The target is a FleN family ATPase involved in flagellar biosynthesis, from Halobacteria, and the binder is a 72-residue minibinder.

Target sequence: MILAVCGGKGGVGKSTVSLNLARELDAVVVDGDLTTPDLPWGRGPDLHDVLAGRASPIDAVERVGTVDVLPCGRTLAGARAADLERITDVVGPLDRRHSWVVLDCPAGLGADVGYQLFSADAAVLVTAPTRAGLVNALRTRQLARQLETPIVSAVLNKTTGDEVIRDRLERTIGAPTVPVERDADVARAQRTWQPVRDTAPDSPAVDAFETVAETITDAERDLKERRRRGAARSAGRRHRPH
Starting binder sequence: SEYRRKLSDLYYKYMKKVKNPDARALFKLIFRRFMKQLDEGGDPEEVYERFERAMEDFFEEVEEEEKEEEEE

In silico complex, binder last:
């Protein structure tokens, strides 16, 4: 299952959600935005090498603490369109090896976000309770709708408990919206690119990320059912019970 | 088929109007998605209607974003 984590303006905590969600799902993270810490990466290939056809996605995966990651040494913002088209080919091998692949999409509506949404089975929208964050999340939602990539959850990150904003976002998106409160343990863990479960297992944020993962797992069952019906139609059956 | 040609004709109509490389890539992805739905046995008329709406909506968004950038 391939999951795109996207939306919002920069600073909404999208990469934090991607990392912590990947920990709960036991997923590989494809780092589509330069979000890993300023630590020396190994000498192996990265996402740019994979997109250029110089390496396989399998060979580029590195274990970082408790999470597998396909790292990106620089942003995709300047990547050539031909290289970006290969994102769809990166996820196939990873999906065969992992139950979950998390695409940590760049902020905004550039072509790189489009290729990640197109390559995904589903999307999670991440935003903060700010006007700019909400506006950009809705723009990303619209792109996902136009690409017909289903949105299965939203995360209202860095909240102070405003249920009105959460309820409005949930109705607008049409998907379960999970609040993640502002949390010093999450911020501390993110500085070293660690899931909060690994550094502060008693943090309420662990429960919040578990809830996001459960929401996505429930949606997976529905998506797999739809794909089974689609495969039966492609086998040329004219009579289909519905 | 007739609907594959109809999707293609509409796609190229919009591609003539769009200059921004990121927007052009996104129009191409929308087109690829809907062509795949036809190939997988989707109802051709419903697929075309949804495609037409998606292309029109996205084109309007591209035009509005260009106006906002000029005003800033």
């Amino acid at each position: 299952m391939i999951l795109a984590v996207c939306g919002g303006k920069g600073g909404v905590g999208k990469s934090t959600v991607s990392l912590n969600l990947a920990r709960e799902l036991d997923a590989v993270v494809v780092d589509g935005d330069l979000t890993t810490p300023d630590l020396p990466w190994g000498r192996g290939p990265d996402l740019h090498d994979v997109l250029a056809g110089r390496a396989s996605p399998i060979d580029a995966v590195e274990r970082v603490g408790t999470v597998d990651v396909l790292p990106c040494g620089r942003t995709l913002a300047g990547a050539r369109a031909a290289d970006l088209e290969r994102i769809t080919d990166v996820v196939g091998p990873l999906d065969r090896r992992h139950s979950w692949v998390v695409l940590d999409c760049p902020a905004g509506l550039g072509a790189d976000v489009g290729y990640q949404l197109f390559s995904a089975d589903a999307a999670v929208l991440v935003t903060a309770p700010t006007r700019a964050g909400l506006v950009n999340a809705l723009r990303t939602r619209q792109l996902a709708r136009q690409l017909e990539t289903p949105i299965v959850s939203a995360v209202l990150n860095k909240t102070t408990g405003d249920e009105v904003i959460r309820d409005r976002l949930e109705r607008t998106i049409g998907a379960p919206t999970v609040p993640v409160e502002r949390d010093a343990d999450v911020a501390r863990a993110q500085r070293t690119w660690q899931p909060v479960r690994d550094t502060a297992p008693d943090s309420p944020a662990v429960d919040a990320f578990e809830t996001v993962a459960e929401t996505i797992t429930d949606a997976e069952r529905d998506l797999k059912e739809r794909r089974r019906r689609g495969a039966a139609r492609s086998a040329g059956r004219r009579h289909r019970p519905h | 088929s007739e609907y594959r040609r109809k999707l293609s004709d509409l796609y190229y109509k919009y591609m003539k109007k769009v200059k921004n490389p990121d927007a052009r890539a996104l129009f191409k992805l929308i087109f690829r998605r809907f062509m795949k739905q036809l190939d997988e046995g989707g109802d051709p008329e419903e697929v075309y209607e949804r495609f037409e709406r998606a292309m029109e909506d996205f084109f309007e968004e591209v035009e509005e974003e260009e106006k906002e950038e000029e005003e800033e």

Every structure and every change in binding described here was computed by a model that scores predicted interfaces; nothing was measured.

Swapped into the starting design, L26->M/R33->N was predicted to impair binding by a large margin, so the start remained the best design so far. Both residues sit on the binder's helix 2. L26 had packed against the target's L143, while the R33 side chain hydrogen-bonded to the backbone of F118 and L147 and lay against F118. The model could not place the variant reliably, so its new contacts are unknown. Asparagine is shorter than arginine and uncharged, which may have cost the F118 and L147 contacts, but the two mutations were not separated.

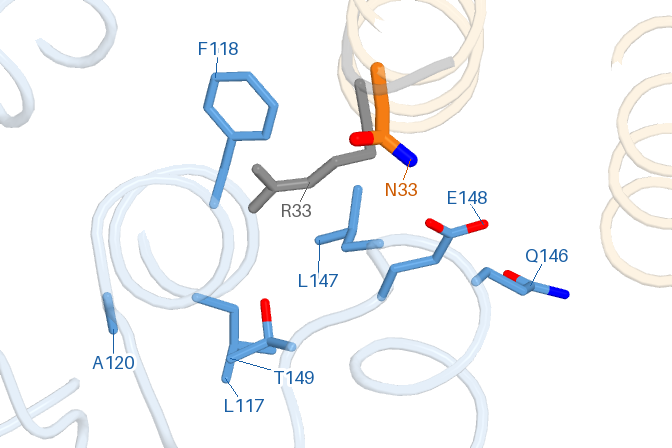
Close-up of R33->N near the target's F118, L147 and E148, with the old side chain gray, the new one orange and the target's residues blue. Throughout, dashed lines are the polar contacts of just the one model drawn; a bond that most other predictions lack is treated as absent in the text.

After R33->I/E40->Q, the binder was predicted to show a large loss in affinity relative to the best design so far, and the mutations were dropped. E40, further along helix 2, had no lasting contact with the target, so R33 is the likelier source of the trouble. Isoleucine can be buried against F118 but cannot hydrogen-bond through its side chain. Again the variant had no dependable placement to inspect.

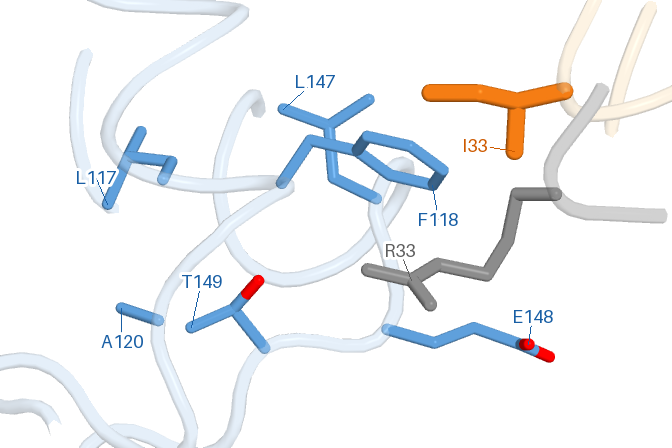
Close-up of R33->I near the target's F118, L147 and E148.

Relative to the best design so far, I30->Y/R33->E was predicted to weaken the association with the target, again by a large margin, and was not kept. I30, on helix 2, had packed on the target's Q146 and L147. Tyrosine is much bulkier, and glutamate reverses the charge at 33 close to the target's acidic E148. Either could have hurt, and without a trustworthy pose the round cannot say which did.

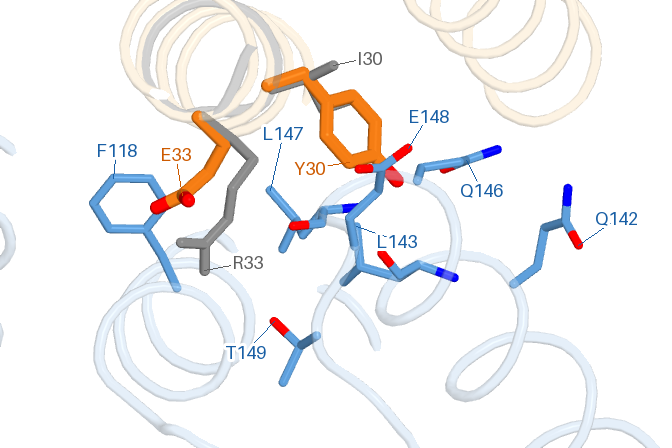
Close-up of R33->E/I30->Y, laid onto the earlier design's pose, near the target's F118, Q146, L147 and E148.

Swapped into the best design so far, R32->A was predicted to leave binding about the same, and the design was left unchanged. R32 lies on helix 2 against the target's F118, and the much smaller alanine still touched that ring. The rest of the arginine side chain was probably adding little here.

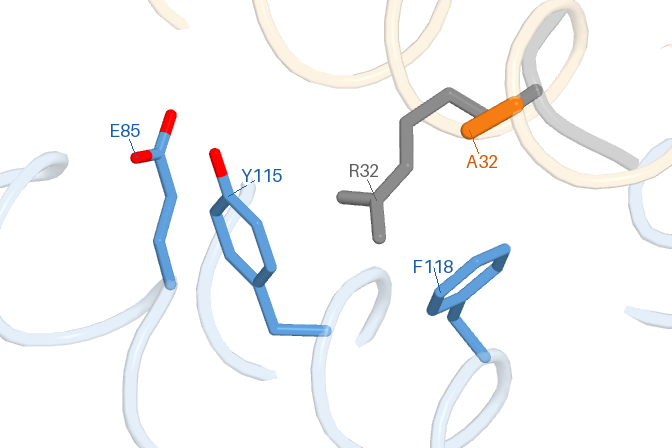
Close-up of R32->A near the target's E85, Y115 and F118.

After L26->N, the binder was predicted to show a plain gain in affinity, and the mutation was carried forward. N26 kept the packing on the target's L143, and its side chain added a hydrogen bond to the backbone of L109. One helical turn earlier, the binder's D22 now packed on G110 and hydrogen-bonded through its side chain to the backbone of A111. A small polar side chain probably suits this spot because it can satisfy exposed backbone without giving up L143.

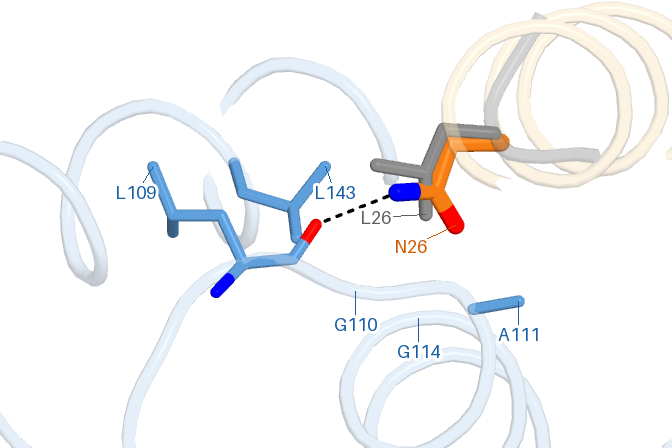
Close-up of L26->N near the target's L109, G110, A111 and L143.

Relative to the best design so far, D22->H/L29->V was predicted to weaken the association with the target, and it was rejected. H22 still packed on the target's G110 but lost the hydrogen bond to A111, and N26 lost its bond to L109. V29 kept L29's packing on G114, Y115 and F118 and also reached L147, while R33 gained a hydrogen bond to T149. The lost polar contacts may have outweighed these gains, though the round does not separate the two mutations.

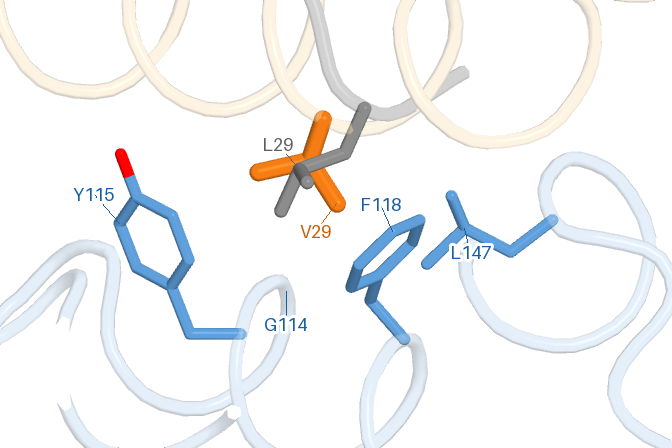
Close-up of L29->V near the target's G114, Y115, F118 and L147.

Swapped into the best design so far, E40->N/A54->Y was predicted not to alter binding appreciably, so neither mutation was adopted. E40's own backbone had hydrogen-bonded to the target's S234; N40 made only marginal contact there. On helix 3, Y54 kept A54's packing on Q146 and extended it to E148, and the binder's E68 formed a salt bridge with R139. The losses and gains may simply have cancelled.

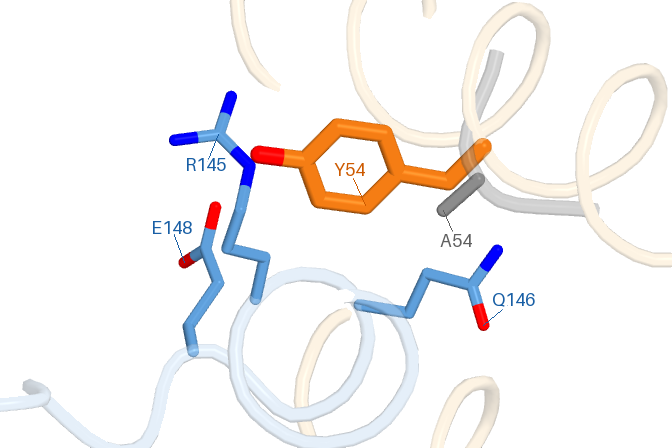
Close-up of A54->Y near the target's R145, Q146 and E148.

After K28->H/R50->K, the binder was predicted to show a loss in affinity relative to the best design so far, and the mutations were discarded. K28, on helix 2, had formed a salt bridge with the target's E85, and R50, on helix 3, another with E148. H28 made no lasting contact, and K50 was left with only a faint one. Histidine is mostly uncharged at neutral pH, so weaker charge pairing is a reasonable explanation, with the share of each mutation unknown.

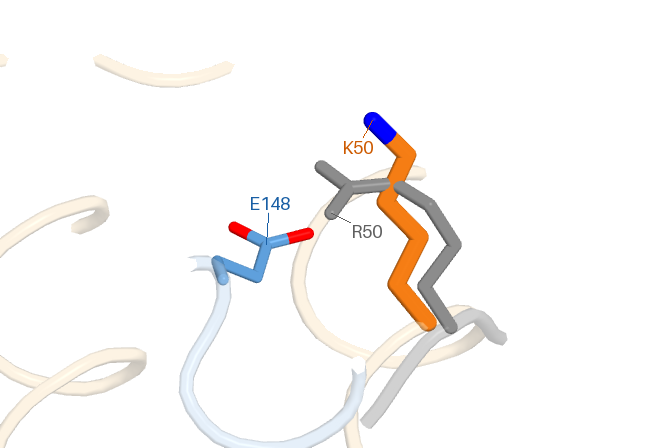
Close-up of R50->K near the target's E148.

Relative to the best design so far, E65->L was predicted to strengthen the association with the target, and it became part of the design. E65, on helix 3, had come only marginally near the target's L109. L65 instead packed on R139, probably against the carbon-rich part of that long side chain. Nearby, the binder's E61 now packed on Q142 and E68 paired with R139.

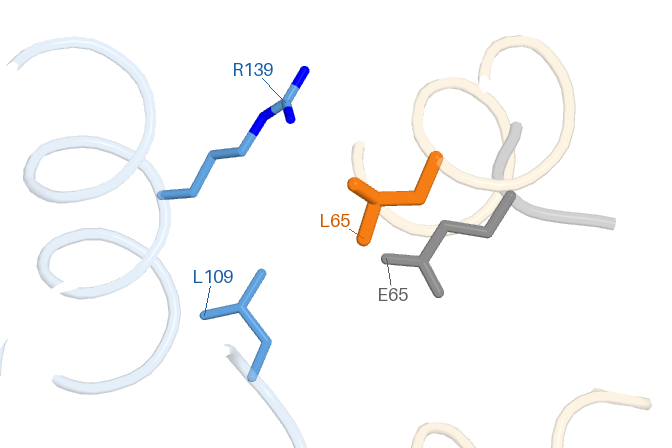
Close-up of E65->L near the target's L109 and R139.

Swapped into the best design so far, F58->H/E66->A was predicted to boost binding to the target, and both mutations were kept. F58, on helix 3, had packed on the target's Q146; H58 still did, and added a hydrogen bond to it. An aromatic ring that is also polar plausibly suits glutamine better than a purely greasy one. E66 had no lasting contact before or after mutation, so its contribution is unclear. K28 regained its salt bridge with E85, while E61 lost its packing on Q142.

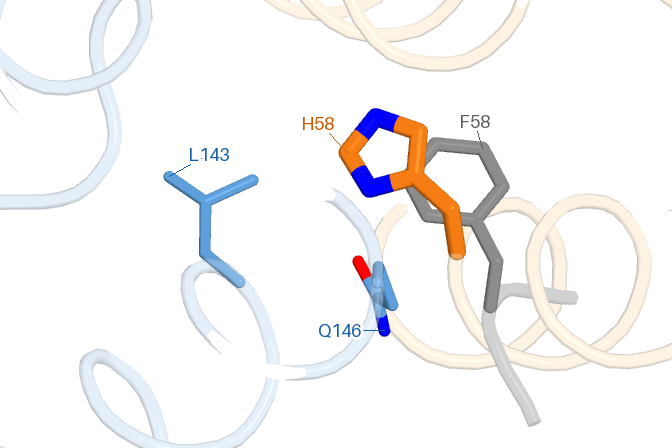
Close-up of F58->H near the target's L143 and Q146.

After E61->M/E72->Q, the binder was predicted to show a gain in affinity over the best design so far, and the pair was carried forward. E61, on helix 3, had made only slight contact with the target's L109 and R139. M61 packed on L109 and Q142, and its long, flexible, uncharged side chain is a likely reason for the gain. Residue 72, in the binder's terminal loop, had no lasting contact either way, though its effect was not isolated.

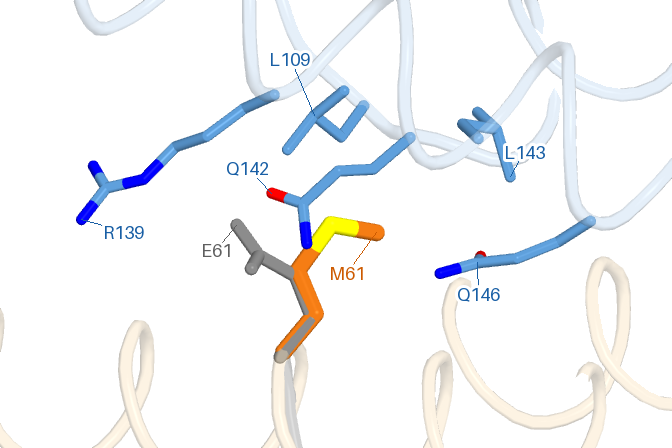
Close-up of E61->M near the target's L109, R139, Q142 and Q146.

Relative to the best design so far, A25->S/R33->E was predicted to leave the association with the target about the same, and it was set aside. Position 25 remained at the edge of contact with A111 and Y115. E33 lost the arginine's hydrogen bonds to the backbone of F118 and L147 but packed on F118 and E148. E40 also lost its backbone bond to S234. These contacts do not explain why the change cost so little.

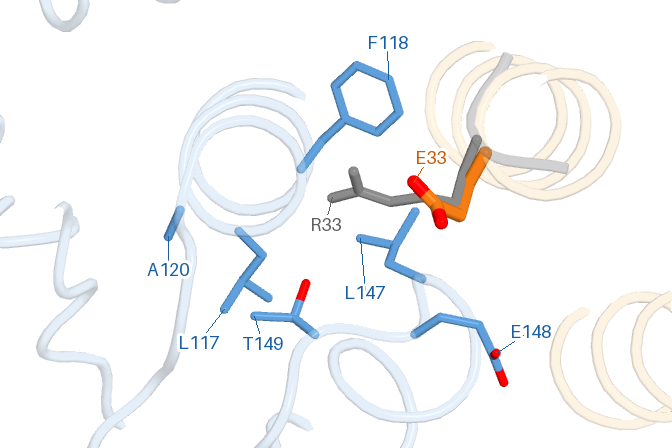
Close-up of R33->E near the target's F118, L147, E148 and T149.

Swapped into the best design so far, E68->K was predicted to make no appreciable difference to binding, and E68 stayed. On helix 3, the glutamate had formed a salt bridge with the target's R139; lysine placed a like charge close by. That should be unfavorable, so the contacts do not account for the result.

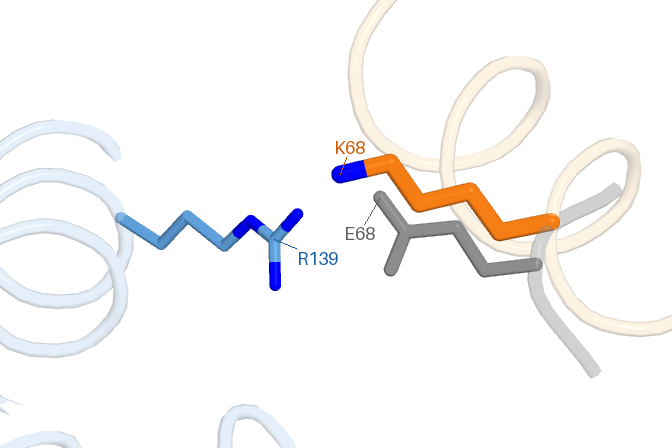
Close-up of E68->K near the target's R139.

After Q37->L/D39->A, the binder was predicted to show rough parity in affinity with the best design so far, which went forward unaltered. Q37, on helix 2, had hydrogen-bonded to the target's E148, whereas L37 only grazed it. R33 gained packing on E148, which may have compensated. D39 had no lasting contact, and neither did A39.

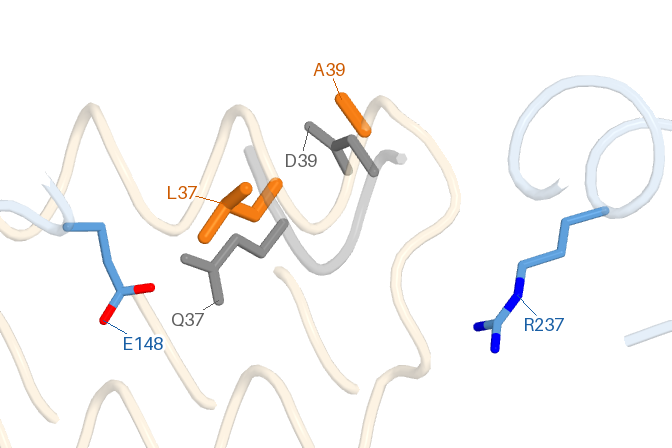
Close-up of Q37->L/D39->A near the target's E148 and R237.

Relative to the best design so far, L29->V/I30->L was predicted not to alter the association with the target noticeably, and it was not taken up. V29 and L30 preserved the packing on G114, Y115, F118, Q146 and L147, as expected for similar greasy side chains. D22 lost its contacts with G110 and A111, but N26 hydrogen-bonded to the backbone of G110 and R32 packed on E85 and Y115.

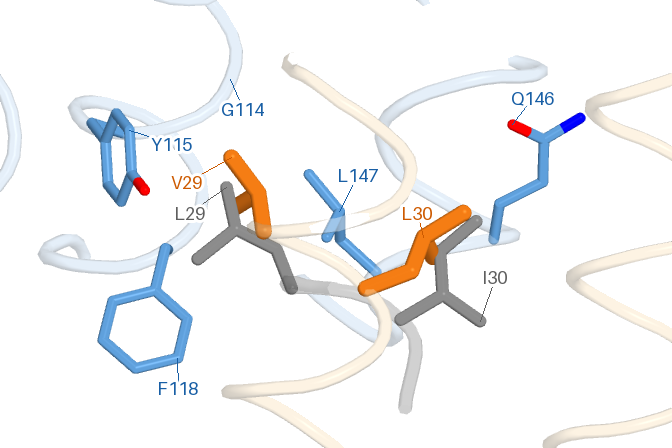
Close-up of L29->V/I30->L near the target's G114, Y115, F118, Q146 and L147.

Swapped into the best design so far, R32->K was predicted to give about the same binding, so R32 was retained. Both side chains formed a salt bridge with the target's E85 and packed on F118. Keeping the positive charge probably explains the tie.

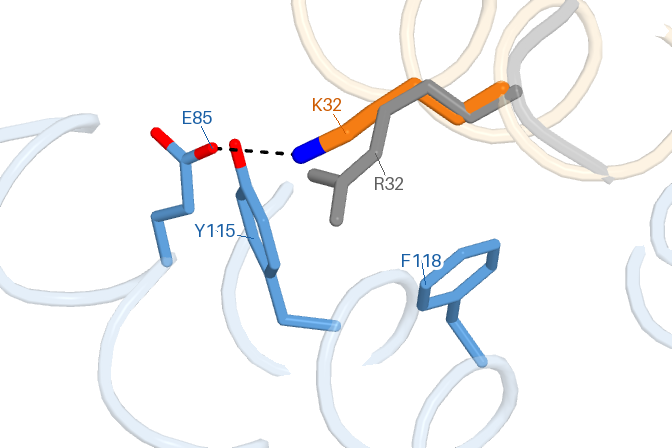
Close-up of R32->K near the target's E85, Y115 and F118.

The overall best was therefore the design carrying L26->N, E65->L, F58->H/E66->A and E61->M/E72->Q, predicted to bind far better than the start.

Final binder sequence: SEYRRKLSDLYYKYMKKVKNPDARANFKLIFRRFMKQLDEGGDPEEVYERFERAMEDHFEMVEELAKEEEEQ

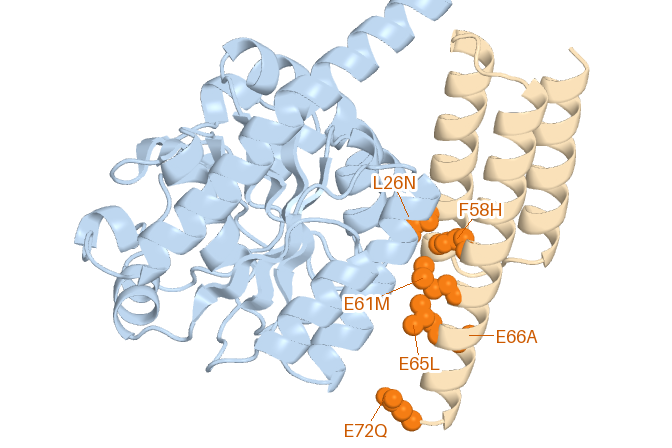
The whole final complex, with the target pale blue, the binder pale orange and the side chains that differ from the start shown as orange spheres.

The predictions favor a binder that lays helices 2 and 3 along the target's 109–118 and 139–149 stretches. On helix 2, they favor a small polar residue at 26, which can reach the L109 backbone while resting on L143. An acid at 22 can join it at A111, though the evidence for keeping it is mixed. Positions 29 and 30 want medium-sized aliphatic side chains; valine and leucine were tolerated there, while tyrosine at 30 appeared only in a pair with a large predicted loss.

Positive charge suits 28 and 50, opposite E85 and E148, although the two were weakened only together. Position 32 is more forgiving, since alanine and lysine both held level. Arginine is the cautious choice at 33: its replacements accompanied large predicted losses in the starting design, always beside another mutation, yet glutamate was tolerated later.

On helix 3, the predictions favor leucine at 65 against R139 and, with their partner mutations not ruled out as contributors, histidine at 58 against Q146 and methionine at 61 against L109 and Q142. What to avoid is leaving glutamates at 61 and 65, where they hardly engage the target, or giving up the positive charges at 28 and 50 together. Single polar contacts deserve less weight: changes at 37 and 68 removed them without a clear predicted cost.